The target was the single-stranded DNA-binding protein of Micrococcus terreus.

Target sequence: MAFVGDKTVSGYLVDDPKEVTTRSHKQMVVARLAENRRVMDRETQQWKDGPTTFYDVAVEMRREQLAQNTLASLRKGAHVVVTGGHHVEPVIVNEEPRLNHHIWAKDIAVSLAHTQVQLPAREAEHEPGLDAQDIARQQGQDWGWNPGQDWGGPGR

Starting minibinder: MSKEELFAAVAKVREYLEKNGKTKSISEVRNGLNQVLGKDYNFSDDDVREIIDHVKKSKTVFELFVLLYAILAAKQ

Nothing here was measured: every structure and every effect on binding is a computed prediction.

## Variant 1: F62V/Y69L

The binder substitutions F62V/Y69L, both in helix 4, were predicted to destabilize the complex. F62 had rested on the target's strand residues V30, D56, V57, A58 and H102, and Y69 on target W104. The variant could not be placed reliably on the target. Smaller aliphatic side chains probably covered less surface than the rings, although neither substitution was tested alone. The starting sequence remained the working design.

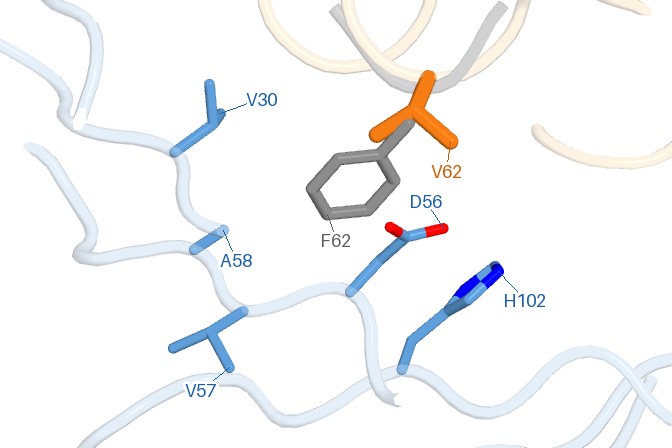
F62V, overlaid on the earlier pose near target V30, A58 and H102, with the old side chain gray, the new one orange and target residues blue. Each close-up shows one of several predicted models, with close polar atoms joined by dashes; the text goes by what most predictions agree on, which may be fewer bonds.

## Variant 2: L64E/A73E

L64E/A73E, also in helix 4, was expected to enhance affinity. Position 64 made no lasting contact with either side chain. A73 had grazed target M61, whereas E73 lay near target E60, a pairing of like charges that did not explain the result.

The benefit may have come from helix 1, where binder F7 moved from target E89 and H102 to H87 and W104, and binder R14 formed a salt bridge with target E89. Binder V66 lost contact with target V20. This variant became the working design.

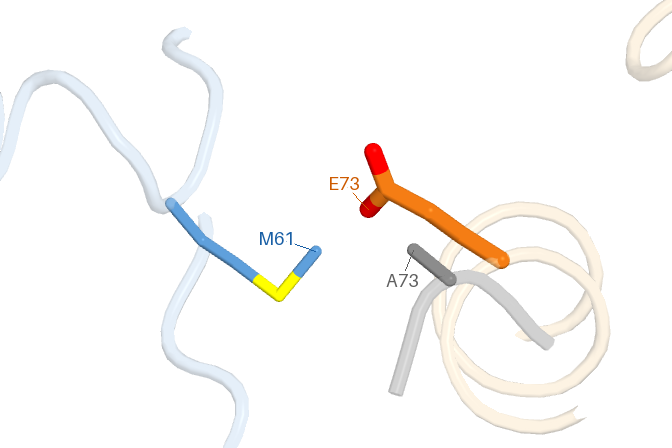
A73E beside target M61.

## Variant 3: F7N

F7N, in helix 1, brought a large predicted loss. The phenylalanine had packed against target M1, H87 and W104, and with asparagine no dependable pose emerged. A small polar amide presumably could not replace a broad hydrophobic ring against these side chains. F7 was retained.

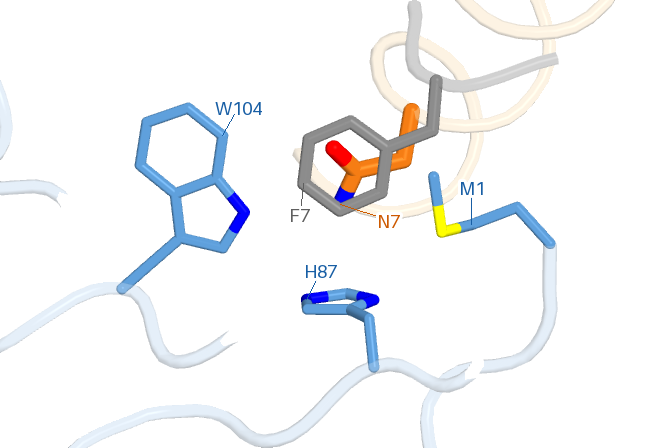
F7N with target M1, H87 and W104.

## Variant 4: A70I/E73A

In helix 4, A70I/E73A was expected to reduce affinity sharply. A70 had packed against target M61, and E73 had sat near target E60. The variant's position was uncertain, so removing the like charge evidently did not rescue it. Alanine at 73 had been compatible with binding in the starting model, which made crowding by isoleucine at 70 a plausible but unproven cause.

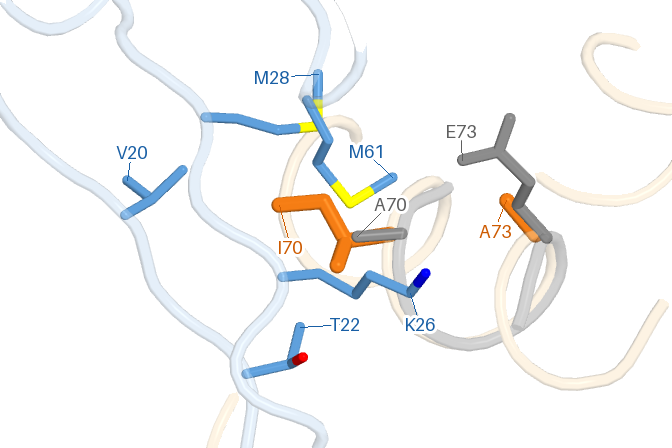
A70I/E73A, overlaid on the earlier pose near target K26, M28 and M61.

## Variant 5: H54M/E73K

H54M/E73K was predicted to destabilize the complex severely. H54, in helix 3, had no persistent target contact at this stage. Lysine at 73 might have seemed a natural partner for target E60, yet the variant had no well-defined binding mode. The earlier contacts did not account for this, and neither substitution was kept.

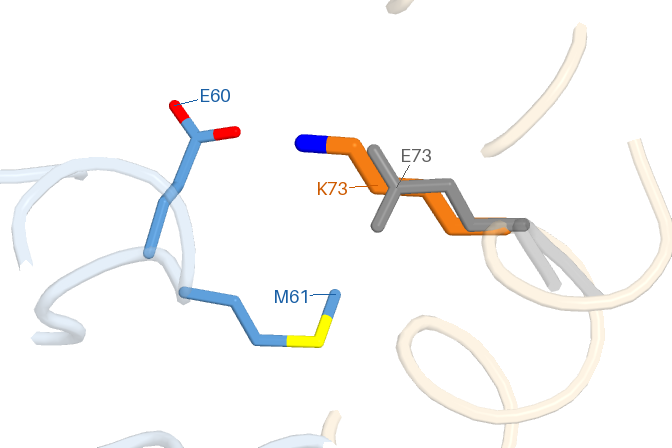
E73K, overlaid on the earlier pose near target E60 and M61.

## Variant 6: K3E/D40N/K57D/V61P

K3E/D40N/K57D/V61P produced a large predicted gain. In helix 1, position 3 gave up a salt bridge with target E60 and, as glutamate, packed against target W104. At the end of helix 3, the previously unengaged position 57 formed a salt bridge from its new aspartate to target R23. P61, early in helix 4, brushed target E89 and V91, where valine had made no regular contact. Loop position 40 stayed clear of the target.

Binder E50 also gained hydrogen bonds to target T22 and the S24 backbone, and binder M1 a backbone hydrogen bond to target R62, while binder F62 lost target V57. A better grip on the target's R23 loop may have mattered, but no single substitution could be credited. All four entered the working design.

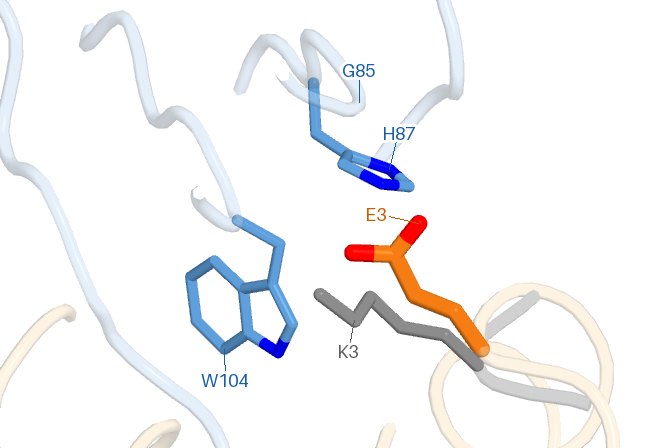
K3E near target G85, H87 and W104, with the old binder overlaid on the new pose.

## Variant 7: H54D

A large predicted loss followed H54D. By now H54 packed against target T22 and R23 and hydrogen-bonded to the R23 backbone. Aspartate gave no trustworthy pose, despite the arginine nearby. It probably could not reproduce the ring's packing and backbone bond, so an opposite charge alone was insufficient. H54 stayed.

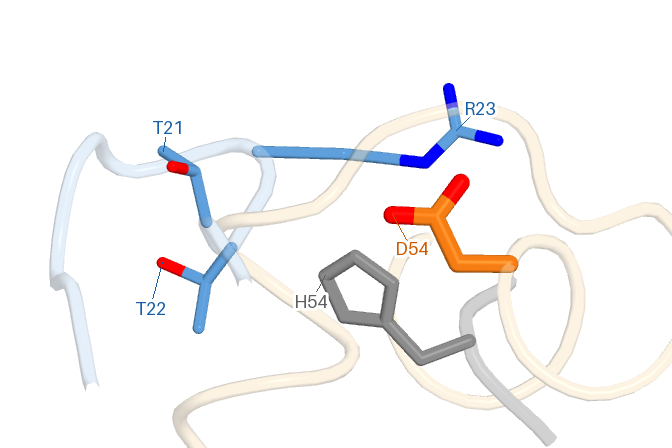
H54D, overlaid on the earlier pose near target T21, T22 and R23.

## Variant 8: S58A

S58A, in the loop before helix 4, was predicted to stabilize the complex. Neither serine nor alanine touched the target consistently. Elsewhere, binder E3 gained a hydrogen bond to target H87, and binder V66 lost contact with target W104. The effect was presumably indirect, perhaps through a small adjustment of the helices. The working design now included A58.

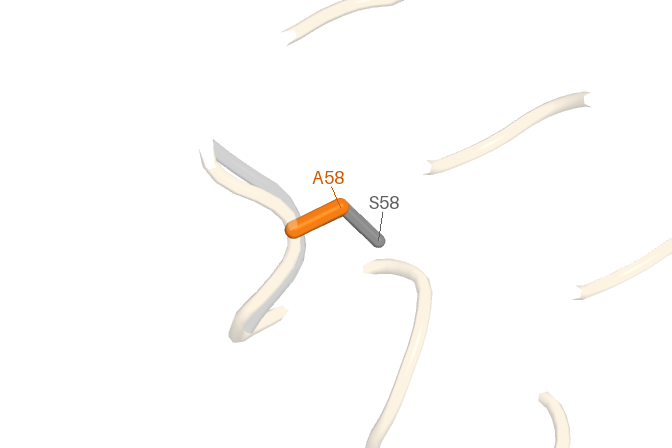
S58A, with no target residue close enough to be drawn.

## Variant 9: E3Q/Y69I

E3Q/Y69I was expected to reduce affinity greatly. E3 had hydrogen-bonded to target H87 and packed on W104, despite lying near the target's acidic E60. Glutamine only skimmed target E60, M61 and H87. Y69 had packed against target M28, E60 and W104 and hydrogen-bonded to E60, whereas isoleucine packed against M61 and W104 with no hydroxyl to offer.

Binder E50 also lost its bonds to target T22 and the S24 backbone. New contacts, including a salt bridge from binder E63 to target K18, apparently did not compensate, and the variant was dropped.

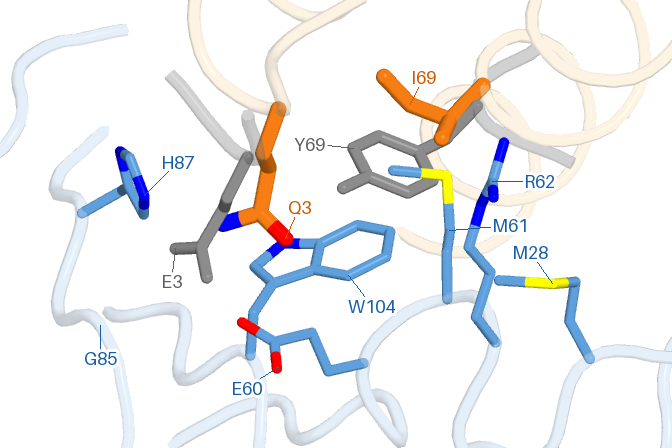
E3Q/Y69I among target M28, E60, M61, H87 and W104.

## Variant 10: E4L/F7M/T23S/A70V

E4L/F7M/T23S/A70V was predicted to destabilize the complex strongly. In helix 1, L4 packed against target F3, which glutamate had only grazed, while M7 kept target H87 and W104 but lost target M1. Position 23 remained outside the interface. V70 reached target T22, K26 and M61 as well as M28, the alanine's partner.

Despite this wider packing, binder E3 lost its hydrogen bond to target H87, and binder E50 those to target T22 and the S24 backbone. Added bulk may have displaced the binder, though its role was not isolated. The working design stood.

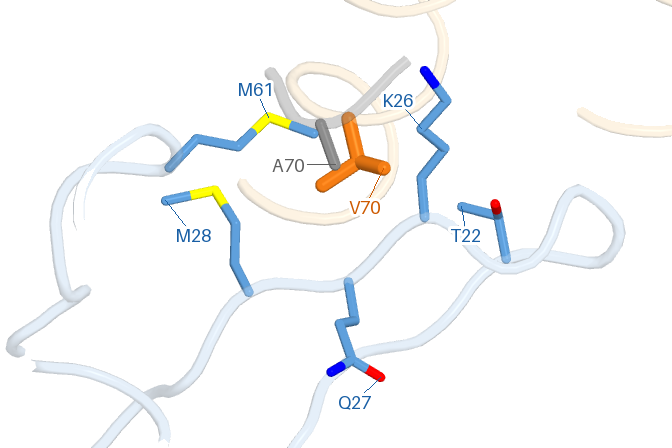
A70V among target T22, K26, M28 and M61.

## Variant 11: L67I

L67I, in helix 4, gave a large predicted loss. Leucine had packed against target V20 and T22, but isoleucine reached only V20. Packing also disappeared between binder E50 and target S24, binder D53 and target R23, and binder E73 and target E60. The two side chains are isomers, so shape seemed to matter: isoleucine branches closer to the backbone. L67 was kept.

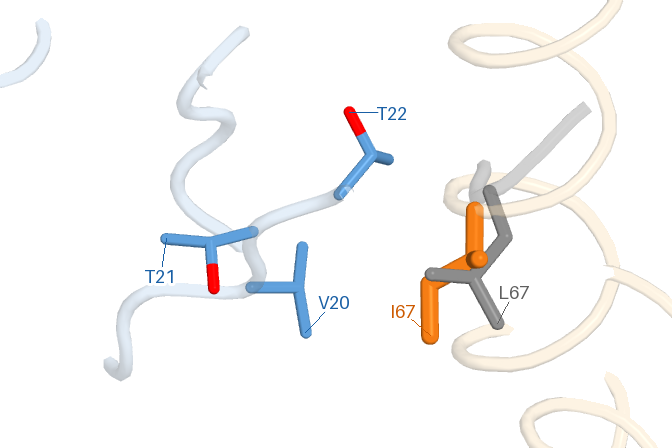
L67I beside target V20, T21 and T22.

## Variant 12: E3Y/L67R/E73K/A74K

E3Y/L67R/E73K/A74K was expected to reduce affinity substantially. In the working design, E73 now packed against target E60 and M61, hydrogen-bonded to the M61 and R62 backbone, and formed a salt bridge with R62. A74 packed against target K26.

No reliable complex was obtained. Lysines at 73 and 74 would have faced positive target residues, arginine would have put charge against target V20, and tyrosine removed the carboxylate that bonded to target H87. Any of these could have contributed, and none was adopted.

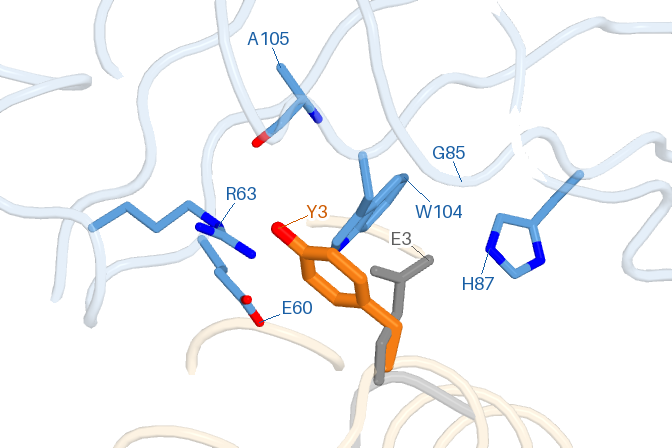
E3Y, overlaid on the earlier pose near target E60, H87 and W104.

## Variant 13: I71Q

I71Q, in helix 4, was predicted to destabilize the complex markedly. Both side chains packed against target T22, so the local contact explained little. However, binder E50 lost its hydrogen bond to that threonine, and binder E3 let go of target H87 and W104. The hydrophobic isoleucine may have helped seat the binder, and it was retained.

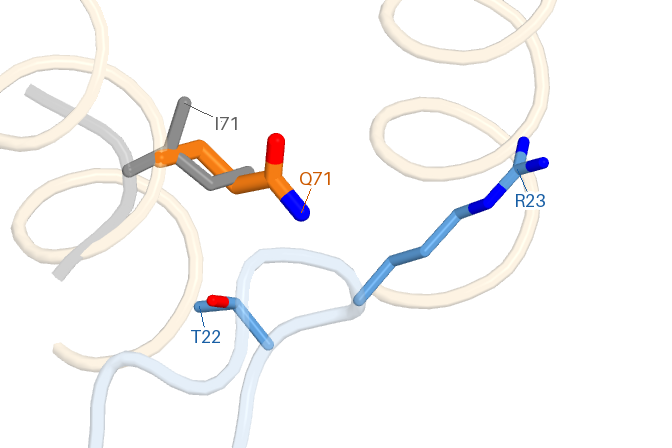
I71Q beside target T22 and R23.

## Variant 14: P61G/Y69F

P61G/Y69F resulted in a large predicted loss. Glycine, like proline, lightly touched target E89. Phenylalanine preserved the packing on target M28, E60 and W104 but lacked the hydrogen bond to E60. Binder E3 lost target H87 and W104, and binder F62 also lost W104. The missing hydroxyl, a more flexible start to helix 4, or both could have been responsible. The variant was set aside.

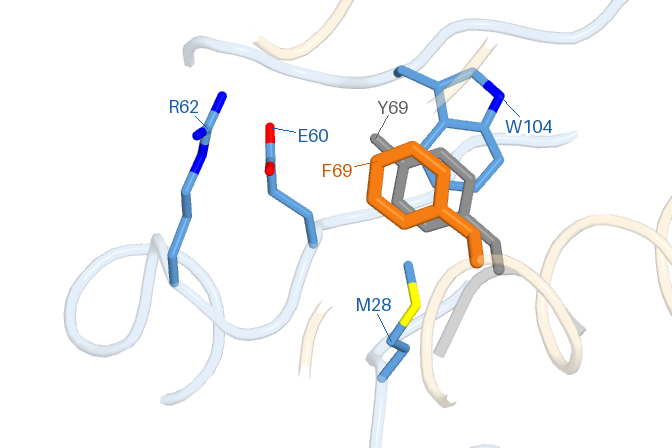
Y69F among target M28, E60, R62 and W104.

## Variant 15: E3Y/E63N/F65Y/L67K

E3Y/E63N/F65Y/L67K was expected to reduce affinity considerably. In helix 4, E63 had only brushed target V20, F65 had packed against target M1 and W104, and L67 against target V20 and T22. The variant's placement was unresolved. As in variant 12, it combined loss of the E3 carboxylate with a charge at hydrophobic position 67, making these reasonable suspects. The working design was unchanged.

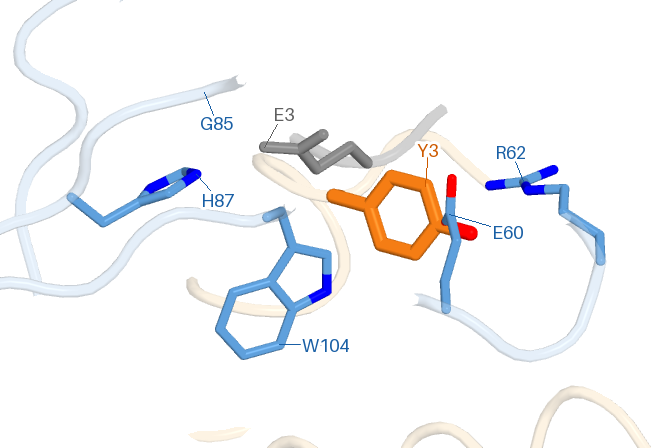
E3Y, overlaid on the earlier pose near target E60, R62, H87 and W104.

## Variant 16: F62L/E73Y

With F62L/E73Y came a large predicted loss, and the binder moved on the target. L62 left the phenylalanine's site around target V30, A58, H102 and W104 for I92, E95 and P97. Y73 left the target's E60–R62 loop for V4, V88, L99 and H101. Removing an aromatic anchor and a polar one together probably released the original pose. Neither substitution was carried forward.

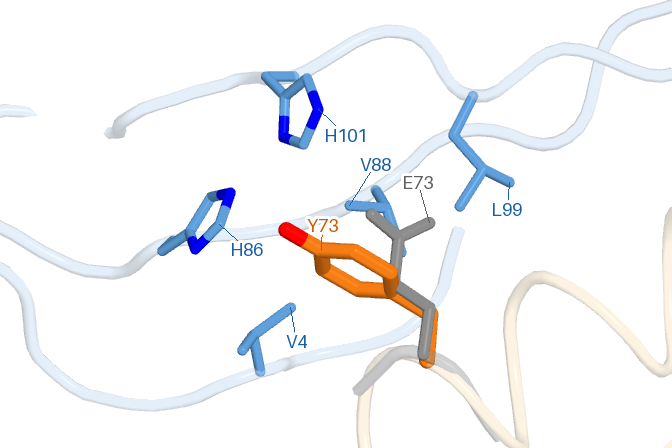
E73Y near target V4, V88, L99 and H101, with the old binder overlaid on the new pose.

## Variant 17: A74E

A74E, near the end of helix 4, was predicted to destabilize the complex greatly. Glutamate kept the contact with target K26 and added a hydrogen bond to target S24. Yet binder E50 lost its bond to target T22, and binder E3 lost target H87 and W104.

As in variants 9, 10 and 13, binder F62 touched target V57 and binder E63 paired with target K18, both features of the starting design. The longer side chain may have nudged the binder back toward that arrangement. A74 stayed.

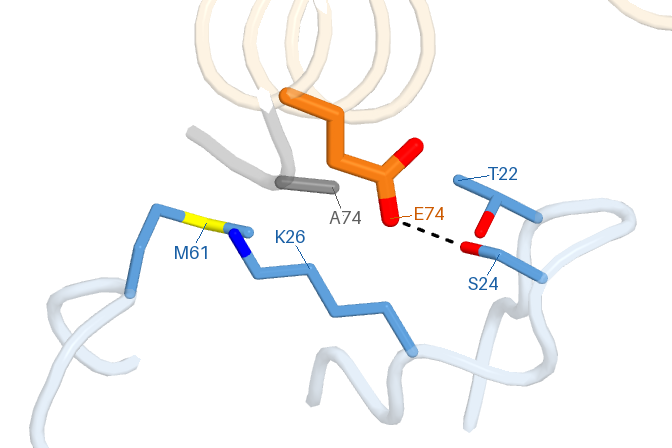
A74E among target T22, S24, K26 and M61.

## Variant 18: F7I/E63L/Y69F/A74I

F7I/E63L/Y69F/A74I was expected to reduce affinity steeply. It removed the ring that lay against target M1, H87 and W104 and the hydroxyl that bonded to target E60. It also placed leucine near target V20 and extra bulk beside target K26. No credible pose remained, so the cause could not be assigned, and the variant was discarded.

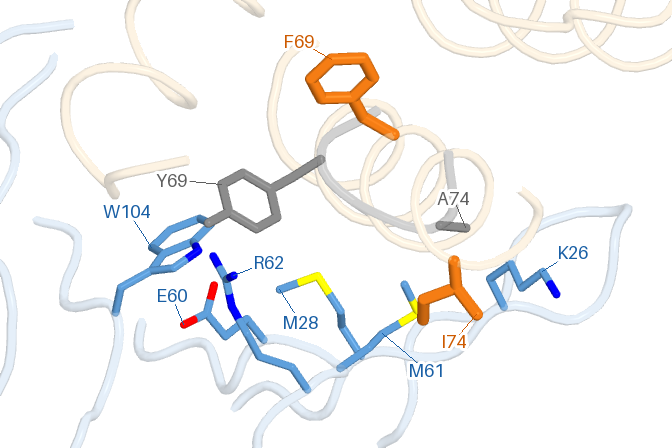
Y69F/A74I, overlaid on the earlier pose near target K26, M28, E60 and W104.

## The resulting design

The best design was variant 8, which carried K3E/D40N/K57D/S58A/V61P/L64E/A73E. It represented a large predicted gain over the start, and its interface was modelled with confidence.

Final sequence: MSEEELFAAVAKVREYLEKNGKTKSISEVRNGLNQVLGKNYNFSDDDVREIIDHVKDAKTPFEEFVLLYAILEAKQ

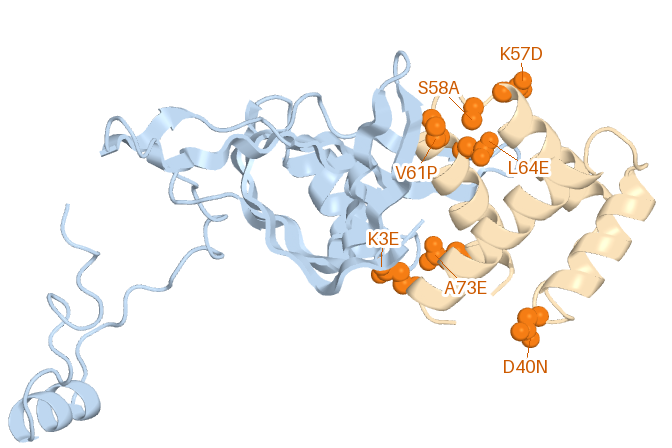
The whole final complex, with the target pale blue, the binder pale orange and side chains that differ from the start as orange spheres.

The predictions favored a hydrophobic center on the target's strands. Binder F7, F62, F65 and Y69 set aromatic rings around target W104, with F62 extending to V30, A58 and H102. Binder V66, L67 and I71 supplied aliphatic packing across target V20, T22, M28 and V30, while small alanines suited positions 70 and 74, beside target M28 and K26.

Around this center, the models favored specific polar partners. Binder E50, D53 and H54 held the target's T22–S24 segment, and the Y69 hydroxyl and E73 carboxylate engaged its E60–R62 loop. Binder E3 bonded to target H87, and binder R14 to target E89.

Single substitutions argued against a small polar residue at binder position 7, aspartate at 54, isoleucine at 67, glutamine at 71 and glutamate at 74. Combined variants suggested, less firmly, avoiding smaller residues at 62 and 69, bulk at 70, and positive charge at 67 and 73. An extra local contact was not enough for a predicted gain when the hydrogen bonds from binder E3 and E50 were disturbed.